Designing a minibinder against an HK97 gp10 family phage protein

The helices of this HK97 gp10 family phage protein posed a mixed chemical problem, since their greasy side chains lay among charged ones. Covering a nonpolar surface is generally favorable, but taking water away from a charge is costly unless a polar partner replaces it, and an 87-residue minibinder had to reconcile the two. All structures and outcomes described here were computed predictions, not experimental measurements.

Target sequence: MSVKIEGIDSVRRVLSDLLPSEARLLTRQTTKDVAQAIVDQATPLMPVDQGDLVRSTKARQEKDKDGVGQASVRVEKRAFYWRFLEYGDGPDGIEYAFFARARELVMSNIDEVATRAFVRRLAARIQKVAGR

Starting binder: MTKIFKFMKALARLANYYEKTGPKSFKKNFKKDKEAQKLFNDALIPLAIVLKKISDEELKELFIEQLKKVFKIYKKMKKKAKEEEKQ

Predicted complex (target, then binder):
Amino acid sequence: MSVKIEGIDSVRRVLSDLLPSEARLLTRQTTKDVAQAIVDQATPLMPVDQGDLVRSTKARQEKDKDGVGQASVRVEKRAFYWRFLEYGDGPDGIEYAFFARARELVMSNIDEVATRAFVRRLAARIQKVAGR
Amino acid sequence: MTKIFKFMKALARLANYYEKTGPKSFKKNFKKDKEAQKLFNDALIPLAIVLKKISDEELKELFIEQLKKVFKIYKKMKKKAKEEEKQ
């Protein structure tokens, strides 16, 4: 006799039936999307005349740790000076704090940010597998 | 601490165990396999907490809907794999 269960039990069935590679891919993509959210929050906070810094700030997929995806926010070497602007050691003396503030914004709402990213990636995978 | 990352870590561990054990053995023995039950609950508990904490009701509904769709796709793929295994 099967019991019809909504919500949490449907999730239980899906988790037990996912293929291992699908689960790992989704977690890797989600982790990178969270890093990208930090980038997206940081770039509007950078000085308006720093186009090279904006273009040089990237979310990067890192080596997995214990099968779990890792990601980071990196600044390419072209904008090596970013630390002076971040900490207020630049020519205008202003502490822009673009990474500190962006990280706080994302991390204060991390469950919703990461869940939205996970759901988006899951939906995209479902569409591809269903042939559309 | 972040519950969504606890969920994703637990999901990866469950997936590794599932692959190691094999899908048929995992499902057949689940009721008596304490390690499988623990790994499964390690994923479910943080997921349930995340779903309760999310204030965006549309996101919750979308998440649950996508998980239900994955279940339907899995059943379809399992049926296909069973047919190919016979040949």
């Amino acid at each position: 006799m099967s019991v019809k269960i909504e919500g949490i039990d449907s999730v239980r069935r899906v988790l037990s039936d996912l293929l291992p590679s699908e689960a790992r891919l989704l977690t890797r993509q989600t982790t990178k999307d969270v890093a990208q959210a930090i980038v997206d929050q940081a770039t509007p906070l950078m000085p308006v005349d720093q186009g090279d810094l904006v273009r040089s700030t990237k979310a990067r997929q890192e080596k997995d740790k214990d099968g779990v995806g890792q990601a980071s926010v990196r600044v390419e070497k072209r904008a090596f000076y970013w630390r002076f602007l971040e900490y207020g050691d630049g020519p205008d003396g202003i502490e822009y704090a673009f990474f500190a503030r962006a990280r706080e914004l994302v991390m204060s709402n991390i469950d919703e940010v990461a869940t939205r990213a996970f759901v988006r990636r899951l939906a995209a995978r479902i569409q591809k597998v269903a042939g559309r | 601490m972040t519950k969504i990352f606890k969920f994703m870590k637990a999901l990866a561990r469950l997936a590794n165990y599932y692959e190691k054990t094999g899908p048929k053995s995992f499902k057949k023995n689940f009721k008596k396999d304490k390690e499988a039950q623990k790994l499964f609950n390690d994923a479910l508990i943080p997921l349930a907490i995340v779903l309760k904490k999310i204030s965006d009701e549309e996101l919750k509904e979308l998440f649950i809907e996508q998980l239900k769709k994955v279940f339907k796709i899995y059943k379809k793929m399992k049926k296909k794999a069973k047919e190919e295994e016979k040949q």

Each step made one or more substitutions in the binder and was compared with the reference, the best design up to that point. Residues belong to the binder unless marked as the target's.

Step 1, I4Q/L47I/F71W, was disfavored by the calculation. I4 had rested against target D111, A114 and T115, and F71 against target R13 and V14, while L47 made only glancing contact. The variant could not be placed reliably. A polar glutamine or a bulkier tryptophan may have fitted poorly, but their effects could not be separated.

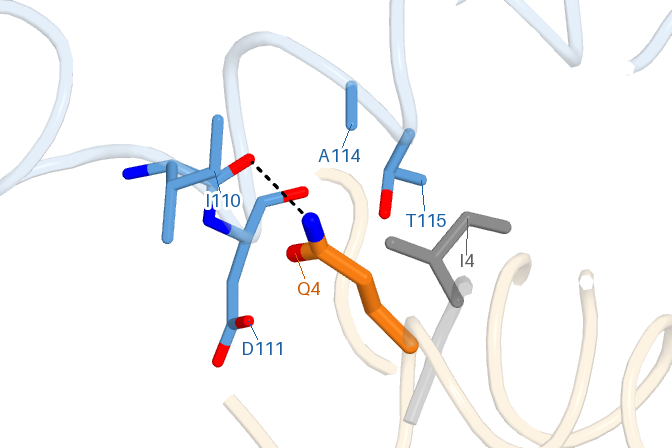
I4Q beside target I110, D111, A114 and T115, with the old side chain in gray, the new one in orange and target residues in blue. Only one of the repeated predictions is pictured each time, with dashes for its possible hydrogen bonds; the discussion ignores those that don't recur across predictions.

With K27R in step 2, predicted binding improved. Lysine had formed a salt bridge to target D17; arginine kept it and also packed against that residue, perhaps helped by its broad guanidinium group. Elsewhere, Y18 gained contact with target S16, although I4 lost a backbone hydrogen bond to target D111. This design became the reference.

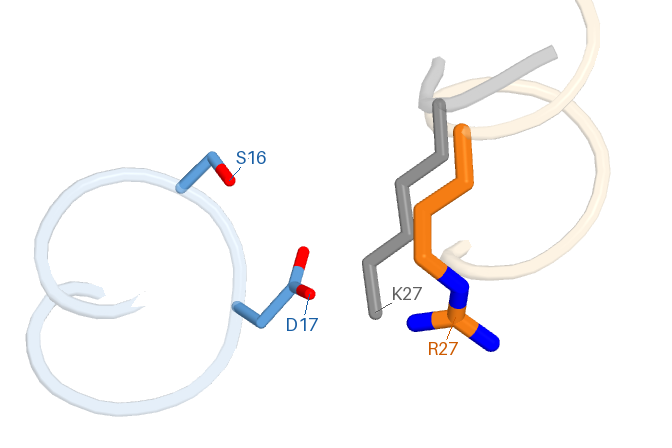
K27R with target S16 and D17.

Step 3, K9L/R27N/F40L/F63H, came out far behind in the prediction. K9 and R27 had formed salt bridges to target D66 and D17, respectively. F40 had covered target V11, R12 and L15, and F63 target T115, F118 and V119. No dependable complex emerged, plausibly because charge pairing and aromatic packing were disturbed together.

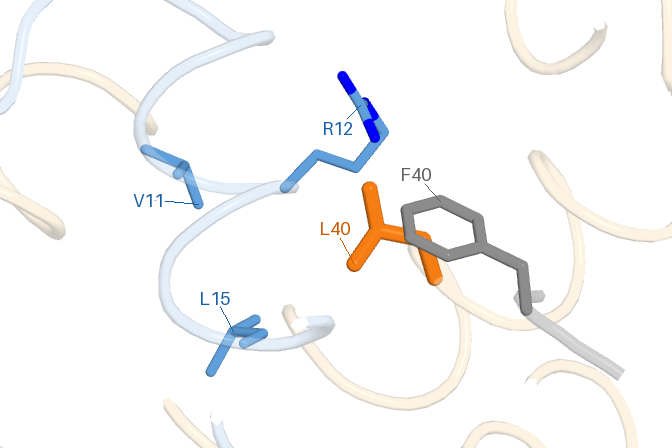
F40L near target V11, R12 and L15.

Step 4 introduced K3Y/D56N/K60R/F71A, and predicted affinity rose. N56 gave up the aspartate's salt bridge to target R116, and A71 kept contact with target S10 while losing target R13 and V14. Neither Y3 nor R60 engaged the target consistently, though L67 gained contact with target V11. These contacts did not readily explain the gain. All four substitutions were carried forward.

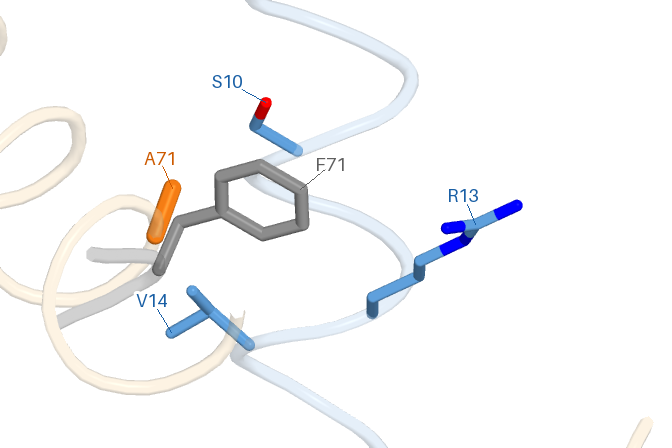
F71A alongside target S10, R13 and V14.

Step 5, F5I, reduced predicted binding. Phenylalanine had lain against target I110 and A114, whereas isoleucine only grazed target I110. Both side chains are hydrophobic, so the ring's reach and shape probably mattered here.

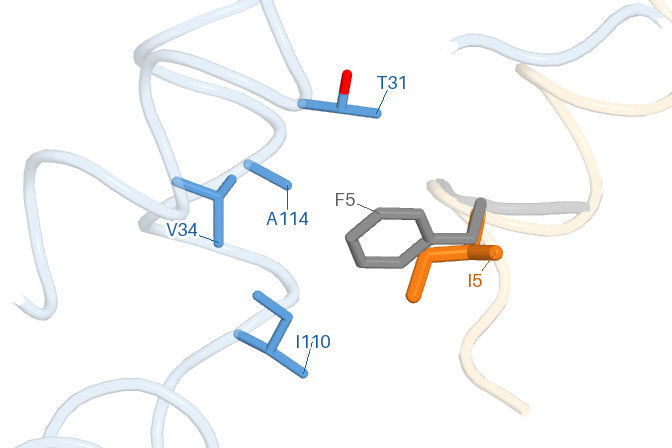
F5I with target T31, V34, I110 and A114.

R60Q/L67A, in step 6, was strongly disfavored by the calculation. R60 had lacked a lasting target contact, while L67 had touched target V11, and the variant found no reliable placement. Loss of the leucine's nonpolar bulk was the likelier cause, although it was not tested alone.

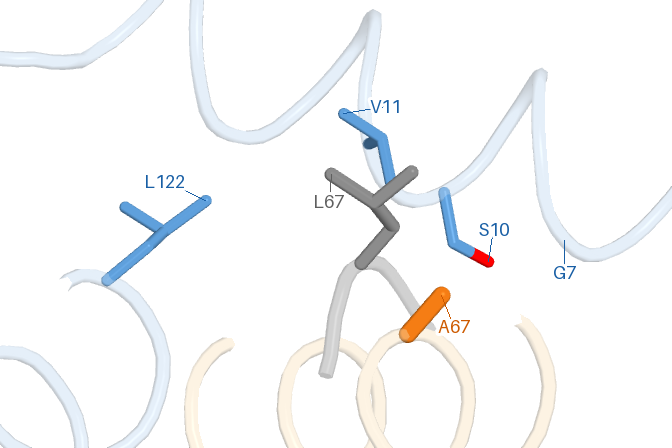
L67A among target G7, S10, V11 and L122.

Step 7 made the single substitution F63H, and predicted affinity fell sharply. The phenyl ring had sat against target T115, F118 and V119; with histidine, the binding arrangement became uncertain. Histidine is also aromatic, but it is smaller and its nitrogens need hydrogen-bond partners, which this largely nonpolar patch probably could not supply.

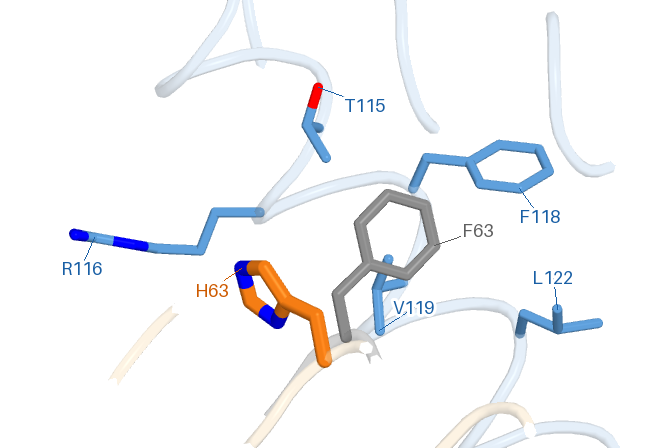
F63H with target T115, R116, F118, V119 and L122.

Step 8, T2W/L11K/L47Y/Y74K, greatly reduced predicted binding. L11 had nestled against target L19, A23 and F118, and L47 against target L15. T2 had touched target D111, and Y74 had hydrogen-bonded to target D17. The variant gave no trustworthy structure of the complex. Putting a charge into the greasy surroundings of L11 was one plausible cause among several.

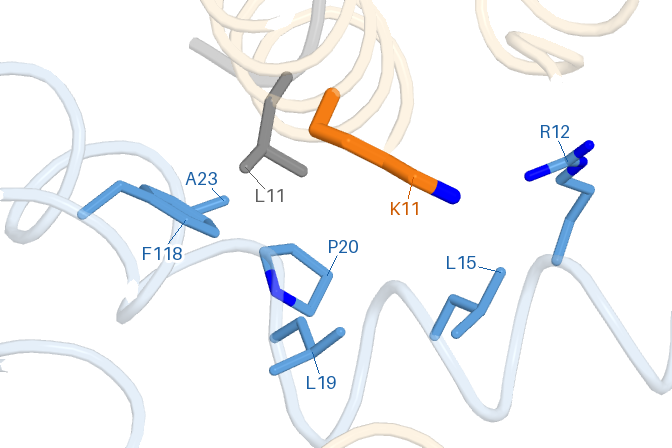
L11K near target L15, L19, P20, A23 and F118.

In step 9, F30V/I54L/F63H came out far behind in the prediction. The binder shifted, H63 held none of the phenylalanine's contacts, and L59 lost its hold on target T115, R116 and V119. L54 only brushed target T115, where isoleucine had packed, and position 30 had no lasting contact either way. Given step 7, F63H was probably sufficient to explain the loss.

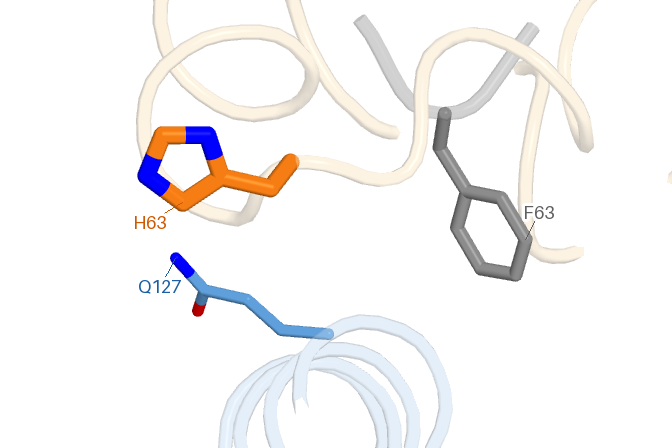
F63H with target Q127, the old binder superimposed on the new pose.

Step 10, F30V/V50L, was favored by the calculation. Position 30 still had no regular target partner, and L50, like the valine before it, only skimmed target T115. The benefit may have been indirect: L11 gained contact with target P20, A12 met target G67, and Y18 hydrogen-bonded to the backbone of target L15, although other contacts were lost. Both substitutions entered the reference, so F30V was tolerated in this company.

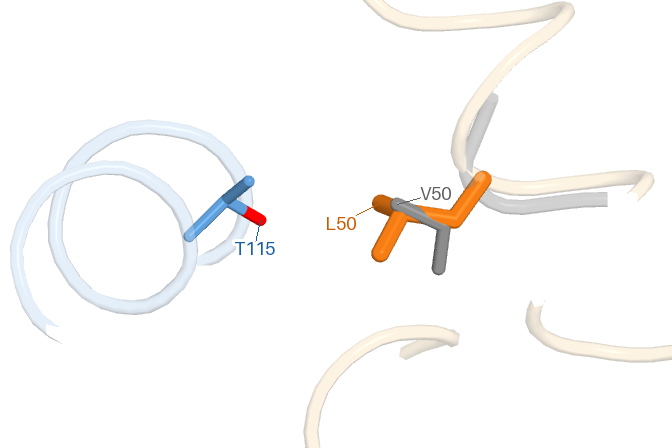
V50L next to target T115.

A48I/Y74M, in step 11, left predicted binding essentially unchanged. The larger I48 reached target I8, while M74 kept contact with target D17 and exchanged target R13 for target V14. L11 and L14 also traded partners, suggesting that packing was redistributed without net benefit. Neither substitution was kept.

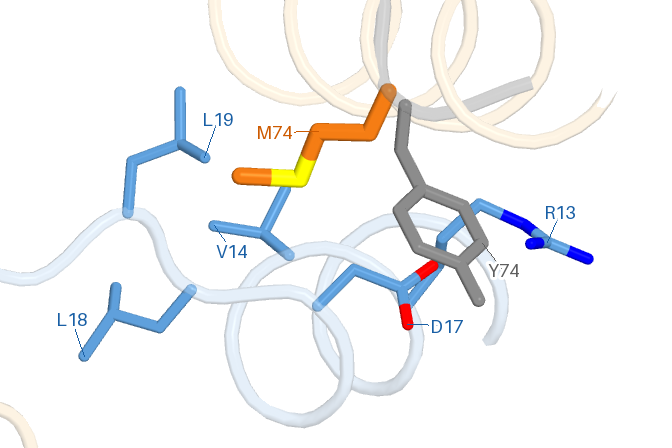
Y74M beside target R13, V14, D17, L18 and L19.

After Y18F/R27H/R60K/I64G in step 12, predicted affinity fell steeply. Y18 had hydrogen-bonded to the backbone of target L15, S16 and D17; phenylalanine, lacking the hydroxyl, merely lay against target S16. G64 lost the isoleucine's contact with target I8, H27 met target R13, K60 remained unengaged, and the binder moved. Both the missing hydroxyl and a helix-weakening glycine could have contributed.

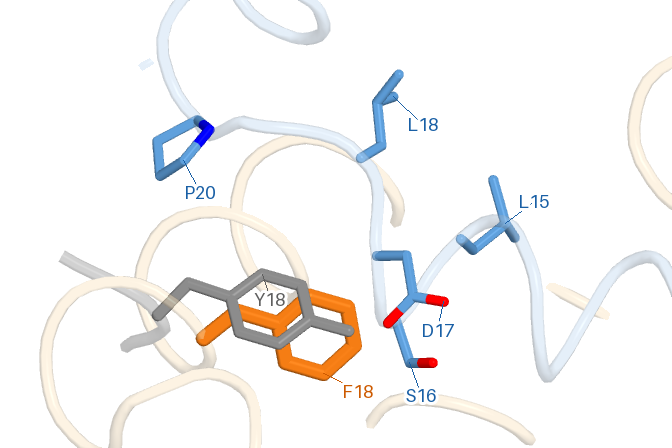
Y18F with target L15, S16, D17, L18 and P20.

Step 13, F5V/L11F/A15D/E19L, was heavily disfavored by the calculation. In a displaced complex, V5 lost contact with target I110 and A114, echoing step 5. L19 touched target P20 but could not replace the glutamate's salt bridge to target R24. F11 reached target F118, and D15 put a charge against the nonpolar target A23. Several liabilities thus coincided, and none was isolated.

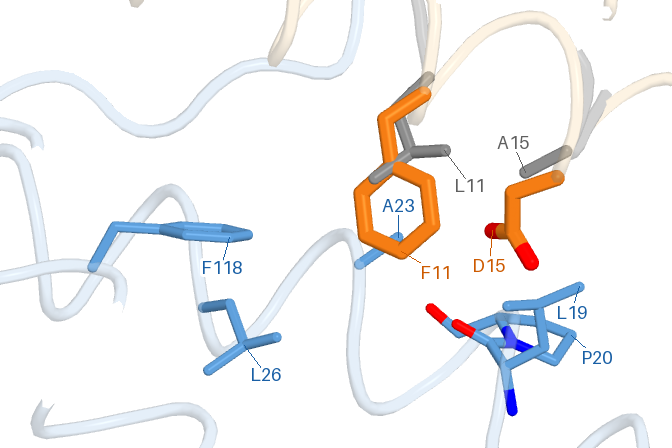
L11F and A15D near target L19, P20, A23, L26 and F118, with the old binder overlaid on the new pose.

Step 14, Y3E/R27I/L50V/Q66F, sharply reduced predicted binding. Q66 had lain along target L122, A123 and I126, whereas the other three residues made only light contact. Phenylalanine might have seemed suited to that nonpolar patch, yet no convincing complex formed, and the old contacts left the cause unclear.

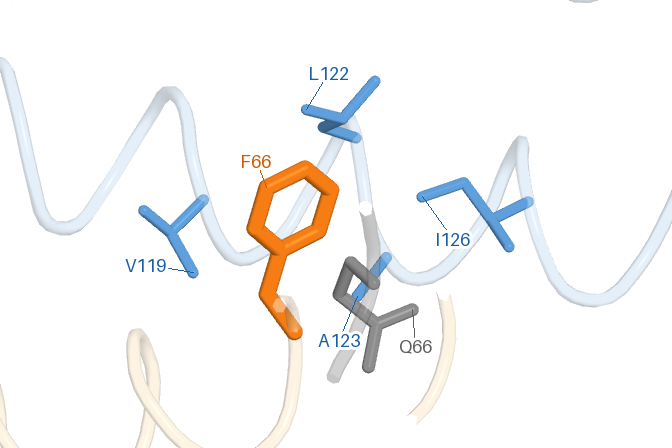
Q66F facing target V119, L122, A123 and I126.

L59A, made alone in step 15, came out far behind in the prediction. Leucine had spanned target T115, R116 and V119, next to the patch covered by F63, and the alanine variant could not be positioned with confidence. A methyl group was probably too short to cover that surface.

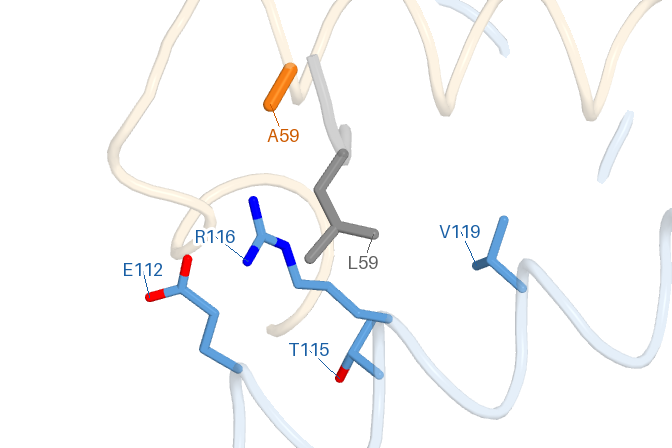
L59A with target E112, T115, R116 and V119.

Step 16, A12G/V70A/Y74M, improved predicted binding. G12 kept only a light touch on the loop around target G67. A70 retained target I126 and exchanged target L18 for target V14, while M74 added target L18 to the contacts with target R13 and D17. The smaller alanine may have made room for the flexible methionine, which had brought no net gain alongside A48I, but no single substitution could be credited. All three were kept.

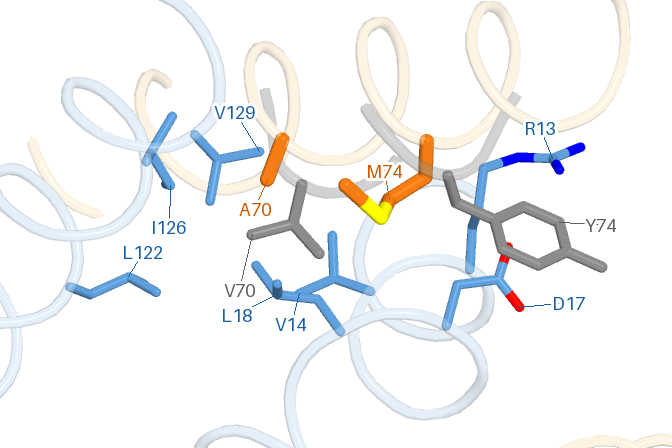
Y74M and V70A among target R13, V14, D17, L18 and I126.

That design was the best overall and came out far ahead of the start in the prediction. It carried K3Y/A12G/K27R/F30V/V50L/D56N/K60R/V70A/F71A/Y74M, and its interface was modelled with confidence.

Final binder: MTYIFKFMKALGRLANYYEKTGPKSFRKNVKKDKEAQKLFNDALIPLAILLKKISNEELRELFIEQLKKAAKIMKKMKKKAKEEEKQ

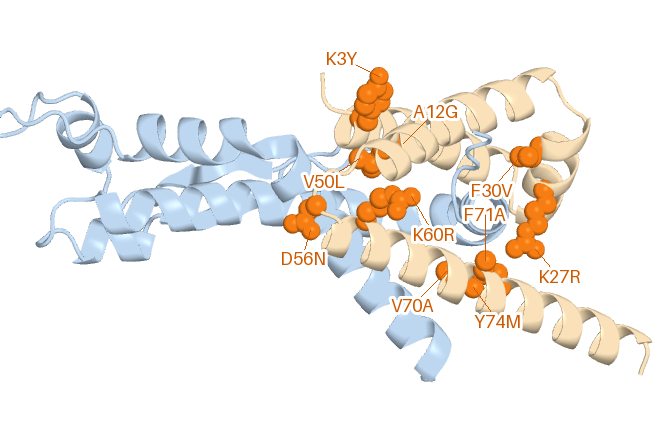
The final complex, with the target in pale blue, the binder in pale orange and side chains that differ from the start as orange spheres.

Against this target, the predictions most clearly favored substantial nonpolar side chains along the helix running from target I110 through V119. Single substitutions supported phenylalanine at binder position 5 against target I110 and A114, leucine at 59 against target T115 and V119, and phenylalanine at 63 against target F118 and its neighbors. Combined substitutions gave weaker support for keeping L11, F40 and L67, which covered target L19, L15 and V14, respectively.

Around that core, the predictions favored arginine at binder position 27 opposite target D17. They were also consistent with keeping E19 paired with target R24, tyrosine at 18 and glutamine at 66. More bulk was not always preferred, since alanines at binder positions 70 and 71 and methionine at 74 belonged to favored combinations. The changes to avoid, by these calculations, were shortening F5 or L59 and making F63 more polar, and less certainly, placing charges against nonpolar target residues or stripping polar ones of their partners.